Tuning an antibody Fv against a bacterial cytoplasmic protein

The target, a bacterial cytoplasmic protein or one domain of it: MPDYIDAHEFSSNHKEQLSKDKICGCFYCLKIYNPNEIEEWIKDINGTAICPYCGIDSVIGESSGYSITVEFLSKMKKYWF

The starting antibody: VH: EVQLVESGGGLVQPGGSLRLSCAASGFTLRNYRMDWVRQAPGKGLEWVADVQPINDKKIYNQRFKGRFTLSVDRSKNTLYLQMNSLRAEDTAVYYCARSYIFSLYADYWGQGTLVTVSS VL: DIQMTQSPSSLSASVGDRVTITCKASQDVYFLLAWYQQKPGKAPKLLIYSAKYLATGVPSRFSGSGSGTDFTLTISSLQPEDFATYYCQQNLSSPYTFGQGTKVEIK

Predicted starting complex, target first:
């Protein structure tokens, strides 16, 4: 099971990290995509991604160290939503 | 510009009902979590309830669940709090606030609307 | 319910003082803690989210630290506009409880 604190930290203020990633996913809608599809960012200190498919701020990238799979994202969804 | 405007407060007798409104502009409610927080005169903040309009998930502070009901009118971009069986201890300023669904912090608040429950 | 206990309940300080306010959770809330500032007759204003990040437009003299059960809000050099009441709130589990507040008054 992913570390709750780590997963939360890697889903916010993460624009710099996402800019280096090839794969990210949304743990609300469970879609997996390239971070270059992200169009909206919360204007916080470091930038927080808004999922381009569902509009929720629940995006995590591969730089988190987690495997970005539907199984992983589903576990995150169950815990957070 | 993001704005939240509460209305519907006023003086009501114990046992009465009020419906509070929170009109949102500058964003669509669908993508956020919307909270009600109250503050009795001279007291601290108390979380009342919230809703995620995207999936209509509503969570109530258990002490209010049987008396308070949330609803959302997406066509009017407005959140409502129906308050029934009001008691003197429900006297408070009621704020609505917007949060990001995952990040769970309220970045915009309305000005509040005062509810006074008194004979 | 997760109880949030702030210390002190009130304090008096002078402009330029370093002010420290603590918030203790009755159980682990990880980093899911926010700090709010409220001036009389006004709505709360978000200062700190996720324990340590400054909200947009918040001066750098404010900082947040801590995780788990023990959290701190620090004002490095108190300014006249900082006299207000400060609240912490946990965002881990409903009801999303606030601390009782800390009133910062001018000495």
């Amino acid at each position: 099971m992913p570390d709750y604190i780590d997963a939360h930290e890697f889903s916010s203020n993460h624009k710099e990290q996402l800019s280096k990633d090839k794969i990210c996913g949304c743990f609300y809608c469970l879609k997996i995509y390239n971070p270059n599809e992200i169009e909206e960012w919360i204007k916080d200190i470091n930038g927080t991604a808004i999922c381009p498919y569902c509009g929720i701020d629940s995006v995590i990238g591969e730089s988190s160290g987690y495997s970005i799979t539907v199984e992983f994202l589903s576990k995150m969804k169950k815990y957070w939503f | 510009e993001v704005q939240l405007v509460e209305s519907g407060g006023g003086l009501v007798q114990p046992g009465g009902s009020l419906r509070l409104s929170c009109a949102a502009s500058g964003f669509t409610l669908r993508n956020y979590r919307m909270d009600w927080v109250r503050q009795a005169p001279g007291k601290g903040l108390e979380w009342v309830a919230d809703v995620q309009p995207i999936n209509d998930k509503k969570i109530y502070n258990q002490r209010f669940k049987g008396r308070f009901t949330l609803s959302v009118d997406r066509s009017k971009n407005t959140l409502y709090l129906q308050m029934n069986s009001l008691r003197a201890e429900d006297t408070a300023v009621y704020y609505c606030a917007r949060s990001y669904i995952f990040s769970l912090y309220a970045d915009y608040w309305g000005q509040g609307t005062l509810v006074t429950v008194s004979s | 319910d997760i109880q949030m206990t702030q210390s002190p309940s009130s304090l008096s300080a002078s402009v330029g003082d370093r002010v420290t306010i603590t918030c203790k959770a009755s159980q682990d809330v990880y980093f899911l803690l926010a700090w709010y500032q409220q001036k009389p007759g006004k709505a709360p204003k978000l200062l700190i989210y996720s324990a340590k990040y400054l909200a947009t437009g918040v001066p750098s003299r404010f900082s947040g630290s801590g995780s788990g059960t023990d959290f701190t809000l620090t004002i490095s050099s108190l300014q006249p506009e900082d006299f207000a009441t400060y609240y912490c709130q946990q965002n881990l589990s409903s009801p999303y409880t606030f601390g009782q507040g800390t009133k910062v008054e001018i000495k």

Residues marked HC or LC belong to the antibody's heavy or light chain, numbered sequentially along each chain; unmarked residues are the target's. The site combines helical residues such as His8, Glu9 and Trp80 with loop residues such as Tyr28, Ile42, Ile56, Asp57 and Phe81. At the start, CDR-H3 lies against Asp57 and nearby hydrophobic side chains, while the light chain covers the helix around His8. Structures and outcomes alike are computed by prediction, not measured in an assay.

1. What happens with HC phenylalanine 102 to tryptophan, LC leucine 32 to aspartate and LC tyrosine 49 to tryptophan? HC Phe102 packs against His8, Ser11, Phe27, Asp57 and Trp80, LC Leu32 against Tyr4 and His8, and LC Tyr49 against Asp44. The combination is predicted to weaken binding. No reliable bound structure emerges, so crowding by the larger rings and a misplaced charge are only possible explanations.

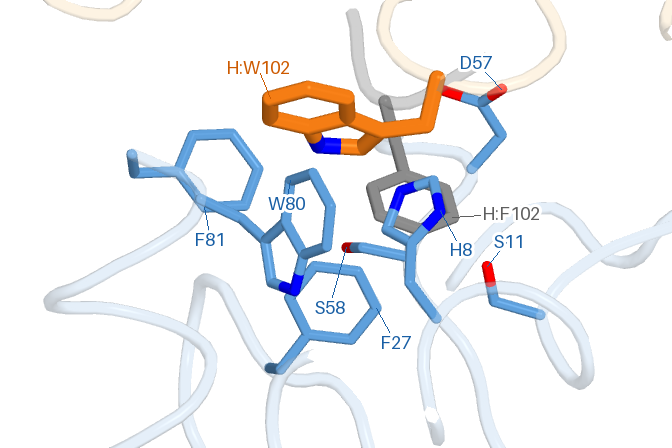
HC phenylalanine 102 to tryptophan near His8, Phe27, Asp57 and Trp80, with the old side chain gray, the new one orange and target residues blue. In every panel, a dashed line is a polar contact in that particular model; the discussion ignores those that don't recur across predictions.

2. How does the starting design take HC isoleucine 54 to phenylalanine, HC phenylalanine 102 to tyrosine and HC leucine 104 to asparagine? HC Ile54 rests on Tyr28 and Ile56, HC Phe102 sits among His8, Phe27 and Trp80, and HC Leu104 has no steady contact. This variant is expected to be a weaker binder. Its placement is uncertain, and no single mutation can be blamed.

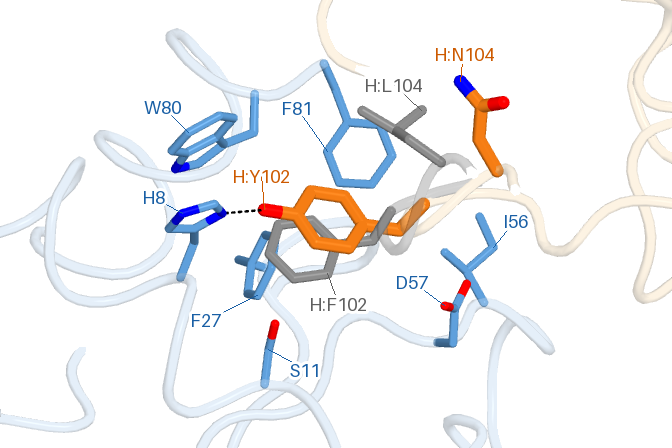
HC phenylalanine 102 to tyrosine and leucine 104 to asparagine, with His8, Phe27, Asp57 and Trp80.

3. What about HC asparagine 55 to isoleucine, HC tyrosine 100 to phenylalanine and LC tyrosine 30 to aspartate? HC Asn55 grazes Tyr28, HC Tyr100 leans on Ile42 and Asp57, and LC Tyr30 covers Ile5. Together they are predicted to weaken binding. The model finds no dependable pose, though aspartate would plausibly be a poor partner for nonpolar Ile5.

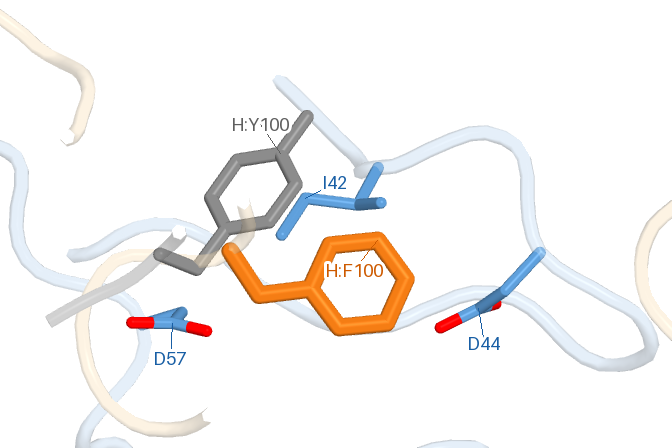
HC tyrosine 100 to phenylalanine beside Ile42, Asp44 and Asp57.

4. What follows from HC isoleucine 54 to lysine, HC serine 103 to arginine and LC tyrosine 49 to histidine? The old residues respectively pack on Tyr28 and Ile56, hydrogen-bond to Asp57, and touch Asp44. A weaker binder is expected. Without a trustworthy structure the cause stays open, but offering positive charge near acidic residues is not enough in this combination.

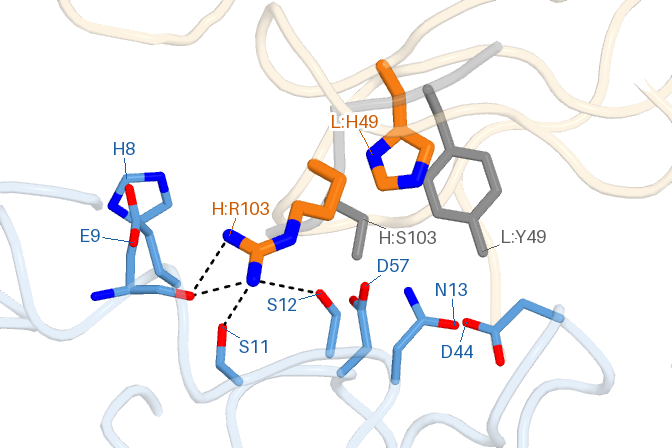
HC serine 103 to arginine and LC tyrosine 49 to histidine, with Ser12, Asn13, Asp44 and Asp57.

5. What does HC phenylalanine 102 to serine do alone? The ring contacts His8, Ser11, Phe27, Asp57 and Trp80, and the residue's backbone hydrogen-bonds to Asp57. The mutation is predicted to strengthen binding greatly, and the variant becomes the best design so far. HC Ser102 hydrogen-bonds to Asp57's side chain and backbone, and through its own backbone to His8. HC Gln52 gains a bond to the Trp80 backbone and joins HC Lys57 against Phe81, while HC Ser103 loses its backbone bond to Asp57 and LC Tyr49 leaves Asp44. A small polar residue probably lets the loop settle more closely, which suggests that the ring's many contacts come at a cost.

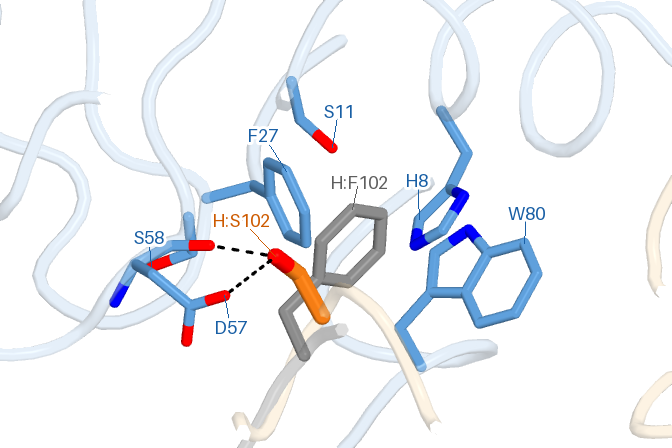
HC phenylalanine 102 to serine among His8, Ser11, Phe27, Asp57 and Trp80.

6. With HC Ser102 in place, how does HC leucine 104 to lysine fare? The leucine now packs against Trp80. Lysine is predicted to weaken binding. It only brushes Trp80, HC Gln52 loses its hold on Trp80 and Phe81, and HC Ser102 trades a bond to Asp57 for one to His8. Some starting contacts return, but a flexible, charged chain probably cannot replace leucine's nonpolar surface against the indole ring.

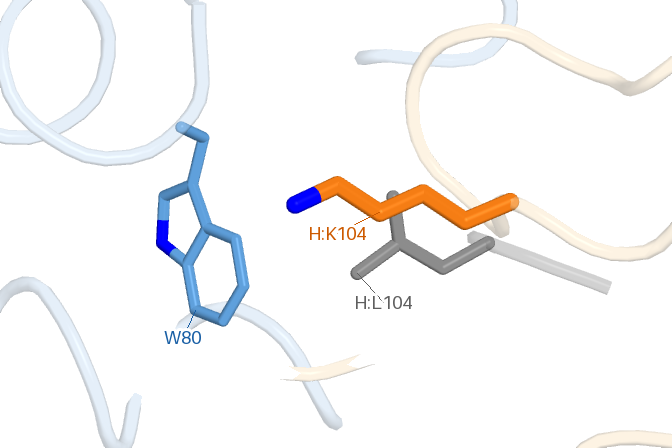
HC leucine 104 to lysine next to Trp80.

7. What is the effect of HC tyrosine 100 to glutamate? The tyrosine lies against Ile42 and Asp57. The result is expected to be a much weaker binder. No reliable pose remains, but the likely problem is a negative charge beside Asp57, together with the loss of a ring against Ile42.

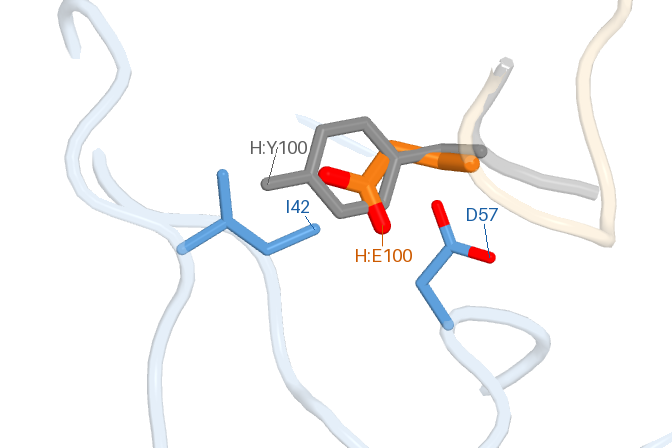
HC tyrosine 100 to glutamate near Ile42 and Asp57.

8. Where do HC tyrosine 100 to tryptophan, HC leucine 104 to threonine and LC tyrosine 53 to phenylalanine lead? The original residues touch Ile42 and Asp57, Trp80, and Asn13, respectively. The set is predicted to weaken binding sharply. HC Trp100 keeps both partners, but HC Thr104 has no steady contact and LC Phe53 barely reaches Asn13. HC Gln52 loses its bond to Trp80, and LC Tyr30 leaves Pro2. Uncovering Trp80 echoes step 6 and may contribute, though it is not isolated here.

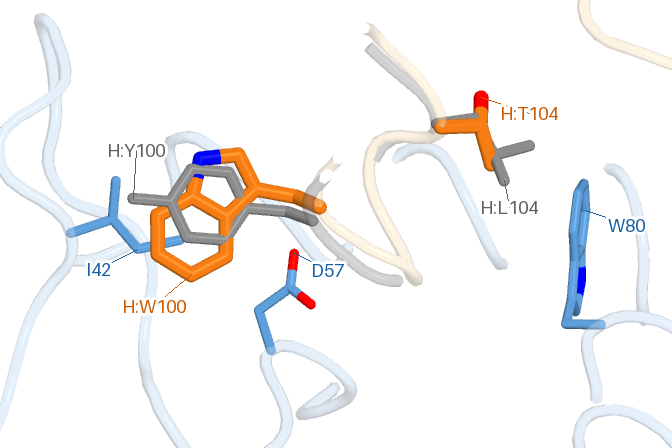
HC tyrosine 100 to tryptophan and leucine 104 to threonine, with Ile42, Asp57 and Trp80.

9. How about HC tyrosine 100 to aspartate, HC tyrosine 105 to histidine and LC tyrosine 49 to leucine? HC Tyr100 contacts Ile42 and Asp57, HC Tyr105 has no steady partner, and LC Tyr49 hydrogen-bonds to Asn13. A far weaker binder is expected. The pose is unreliable. An acid near Asp57 is a suspect, given step 7, but leucine also cannot make the bond to Asn13.

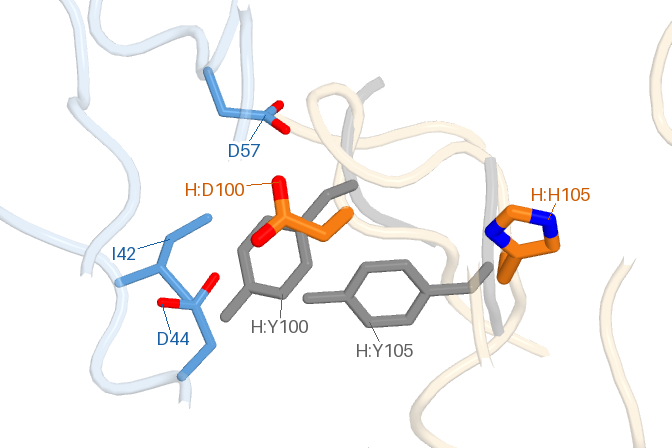
HC tyrosine 100 to aspartate and tyrosine 105 to histidine, laid onto the earlier design's pose with Ile42, Asp44 and Asp57.

10. What comes of HC isoleucine 54 to valine? This CDR-H2 residue packs against Tyr28 and Ile56. Predicted binding is essentially unchanged, so the mutation is not kept. Valine reaches the same partners, and HC Asn31 gains packing and a hydrogen bond at Gly55. Either branched, nonpolar side chain seems to suit this patch.

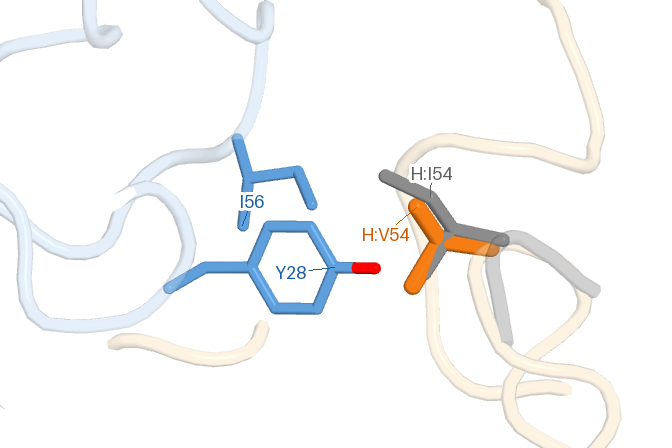
HC isoleucine 54 to valine beside Tyr28 and Ile56.

11. And HC serine 103 to leucine? In the best design so far, this serine only skims His8 and Asp57. Binding is predicted to stay about the same, and serine is retained. Leucine packs against Ser12, but a small polar partner probably offers it little hydrophobic reward.

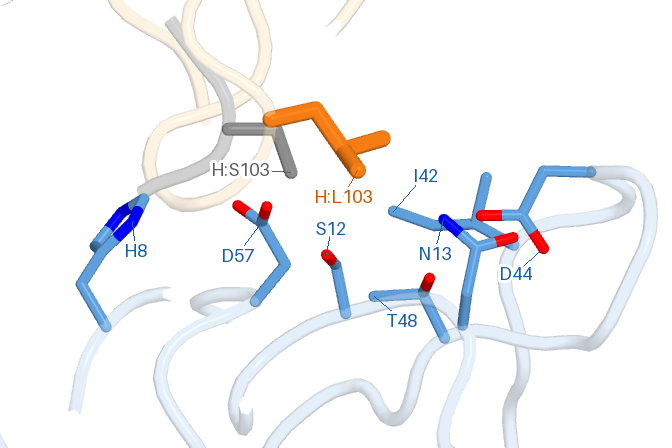
HC serine 103 to leucine with His8, Ser12, Asp44 and Asp57.

12. What happens with HC asparagine 55 to proline, HC serine 102 to arginine and HC leucine 104 to proline? HC Asn55 grazes Tyr28 and Phe81, HC Ser102 bonds to His8 and Asp57, and HC Leu104 covers Trp80. These mutations are predicted to weaken binding substantially. No convincing complex forms in the model. Arginine may be too large for serine's place, and the prolines may distort their loops, but the effects cannot be separated.

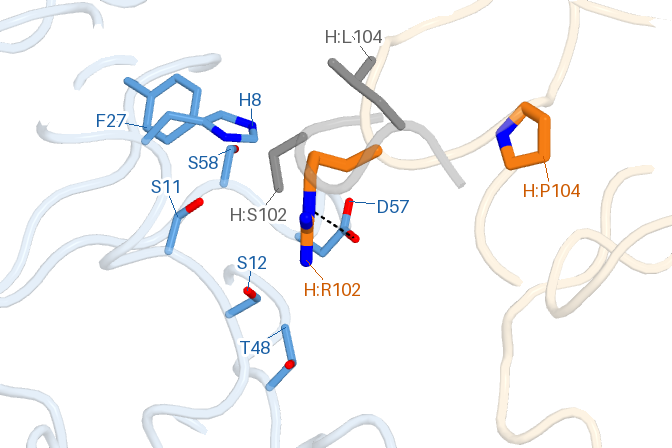
HC serine 102 to arginine and leucine 104 to proline, with His8, Ser11, Phe27 and Asp57.

13. How do HC isoleucine 54 to valine, HC tyrosine 100 to histidine and LC lysine 52 to alanine work together? HC Ile54 touches Tyr28 and Ile56, HC Tyr100 touches Ile42 and Asp57, and LC Lys52 forms a salt bridge with Glu9. The variant is expected to be a stronger binder, and all three mutations are carried forward. HC Val54 keeps its partners, HC His100 packs on Ile42 alone, and LC Ala52 has no steady contact. Valine alone is neutral in step 10, which points to the other mutations or the combination. The contacts do not explain the gain, but the salt bridge appears dispensable.

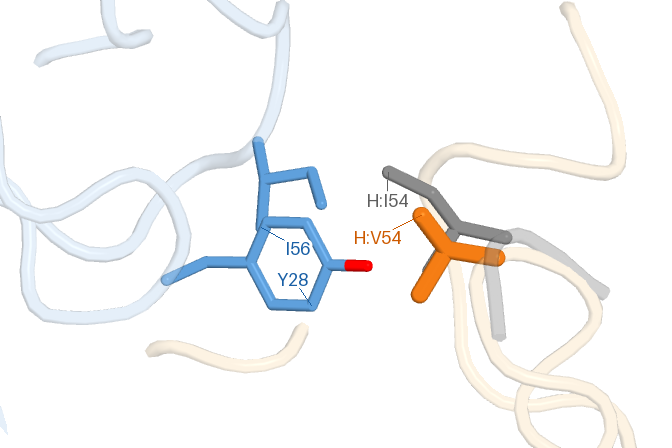
HC isoleucine 54 to valine with Tyr28 and Ile56.

14. What does HC leucine 104 to lysine do in this new background? Here leucine packs against both His8 and Trp80. A much weaker binder is expected. Lysine barely meets Trp80, HC Gln52 again lets go of Trp80 and Phe81, and HC Ile101 loses its backbone bond to His8. New bonds from HC Ser102 to His8 and LC Tyr49 to Asp44 do not compensate. As in step 6, leucine seems to steady its neighbours' contacts as well as its own.

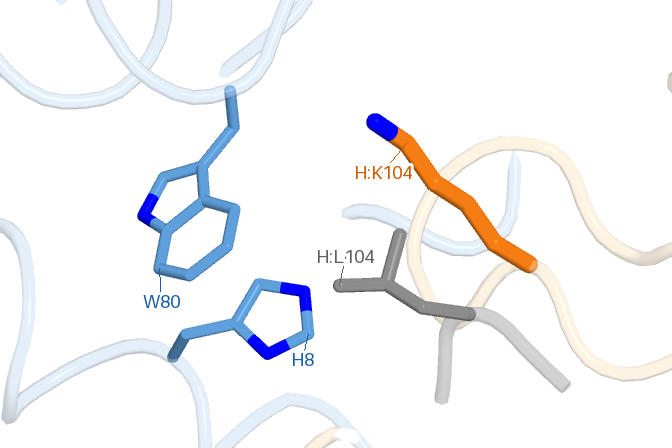
HC leucine 104 to lysine beside His8 and Trp80.

15. What results from HC asparagine 31 to tyrosine, HC serine 103 to leucine and LC alanine 52 back to lysine? HC Asn31 bonds to the Gly55 backbone and packs on Gly55 and Ile56, HC Ser103 grazes His8, and LC Ala52 has no steady partner. The trio is predicted to weaken binding. HC Tyr31 keeps the packing without the bond, HC Leu103 makes only glancing contacts, and LC Lys52 barely reaches Glu9. HC Ile101 leaves Phe27, and HC Ser102 loses Ser12 and its backbone-to-backbone bond with Asp57, suggesting that CDR-H3 sits less well.

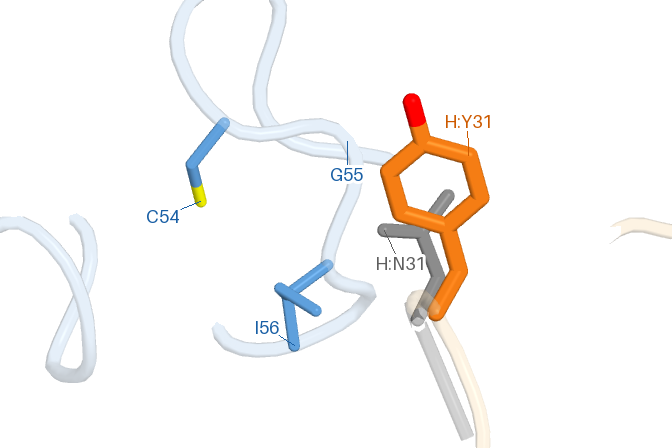
HC asparagine 31 to tyrosine near Cys54, Gly55 and Ile56.

16. What about HC proline 53 to threonine, HC histidine 100 back to tyrosine and HC serine 103 to leucine? HC Pro53 has no steady contact, HC His100 rests on Ile42, and HC Ser103 skims His8. This design is expected to be a weaker binder. HC Thr53 finds no partner, HC Tyr100 regains Asp57, and HC Leu103 meets Ser12. HC Ser102 gains a bond to the Asp57 backbone but leaves Ser11, while HC Ile101 loses Phe27 and its bond to His8. The loop may have shifted, though no one mutation can be held responsible.

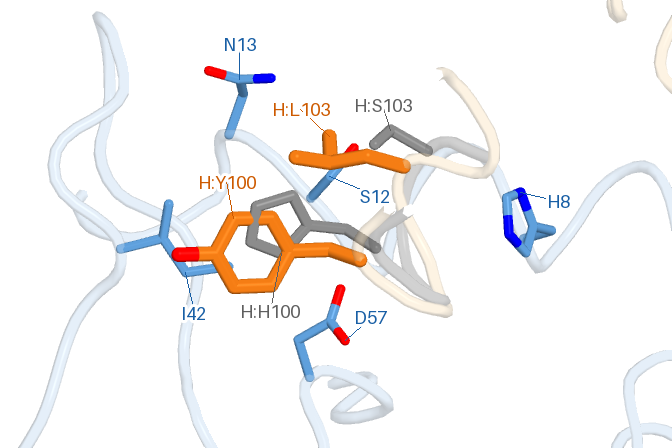
HC serine 103 to leucine and histidine 100 to tyrosine, with His8, Ser12, Ile42 and Asp57.

17. How does HC serine 103 to leucine fare alone on the best design so far? The serine makes only light contact with His8. The mutation is predicted to weaken binding. Leucine merely brushes Ser12 and Asp57, which does not explain the loss. Since it is neutral in step 11, its effect seems to depend on the surrounding residues, and it may contribute to the outcomes of steps 15 and 16.

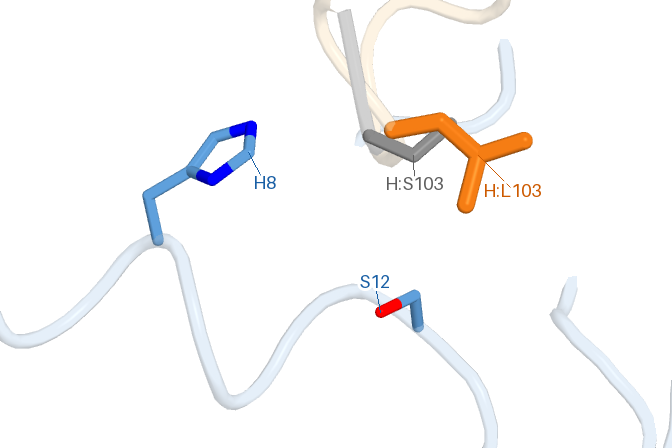
HC serine 103 to leucine near His8 and Ser12.

The overall best is the design from step 13: VH: EVQLVESGGGLVQPGGSLRLSCAASGFTLRNYRMDWVRQAPGKGLEWVADVQPVNDKKIYNQRFKGRFTLSVDRSKNTLYLQMNSLRAEDTAVYYCARSHISSLYADYWGQGTLVTVSS VL: DIQMTQSPSSLSASVGDRVTITCKASQDVYFLLAWYQQKPGKAPKLLIYSAAYLATGVPSRFSGSGSGTDFTLTISSLQPEDFATYYCQQNLSSPYTFGQGTKVEIK

It carries HC Val54, HC His100, HC Ser102 and LC Ala52. It is expected to be a much stronger binder than the start, although its modelled interface is only moderately certain.

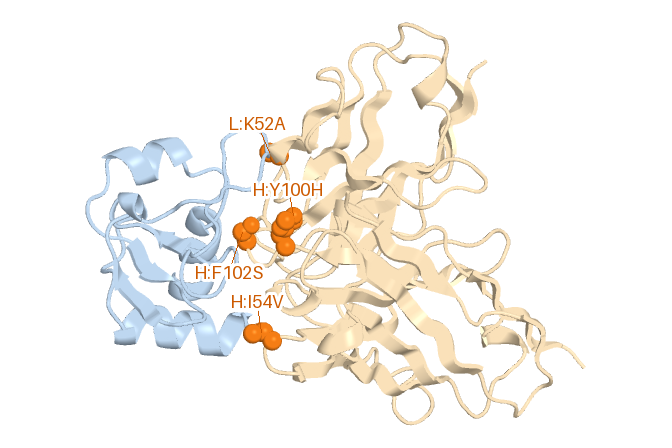
The whole final complex, with the target pale blue, the antibody pale orange and side chains that differ from the start as orange spheres.

What does this target want? The predictions favor a CDR-H3 that hydrogen-bonds to Asp57 and His8, with nonpolar packing on either side. The clearest preferences are small, polar serine at HC 102 and leucine at HC 104 against His8 and Trp80. HC Ile101, never varied, packs on Phe27, Ile56 and Phe81. HC 100 suits a ring against Ile42, histidine in the best design, and HC 54 accepts valine or isoleucine against Tyr28 and Ile56.

Around this core, HC Arg30, Asn31, Gln52 and Lys57 bond to the target's backbone. LC Tyr30 and Phe31 cover its N-terminal end, LC Leu32 meets Trp80, and LC Tyr49 bonds to Asn13, though none of these is tested alone. The predictions argue against an acid at HC 100, lysine at HC 104 and a bulky residue at HC 102, and they give no reason to enlarge HC Ser103 or preserve the salt bridge to Glu9.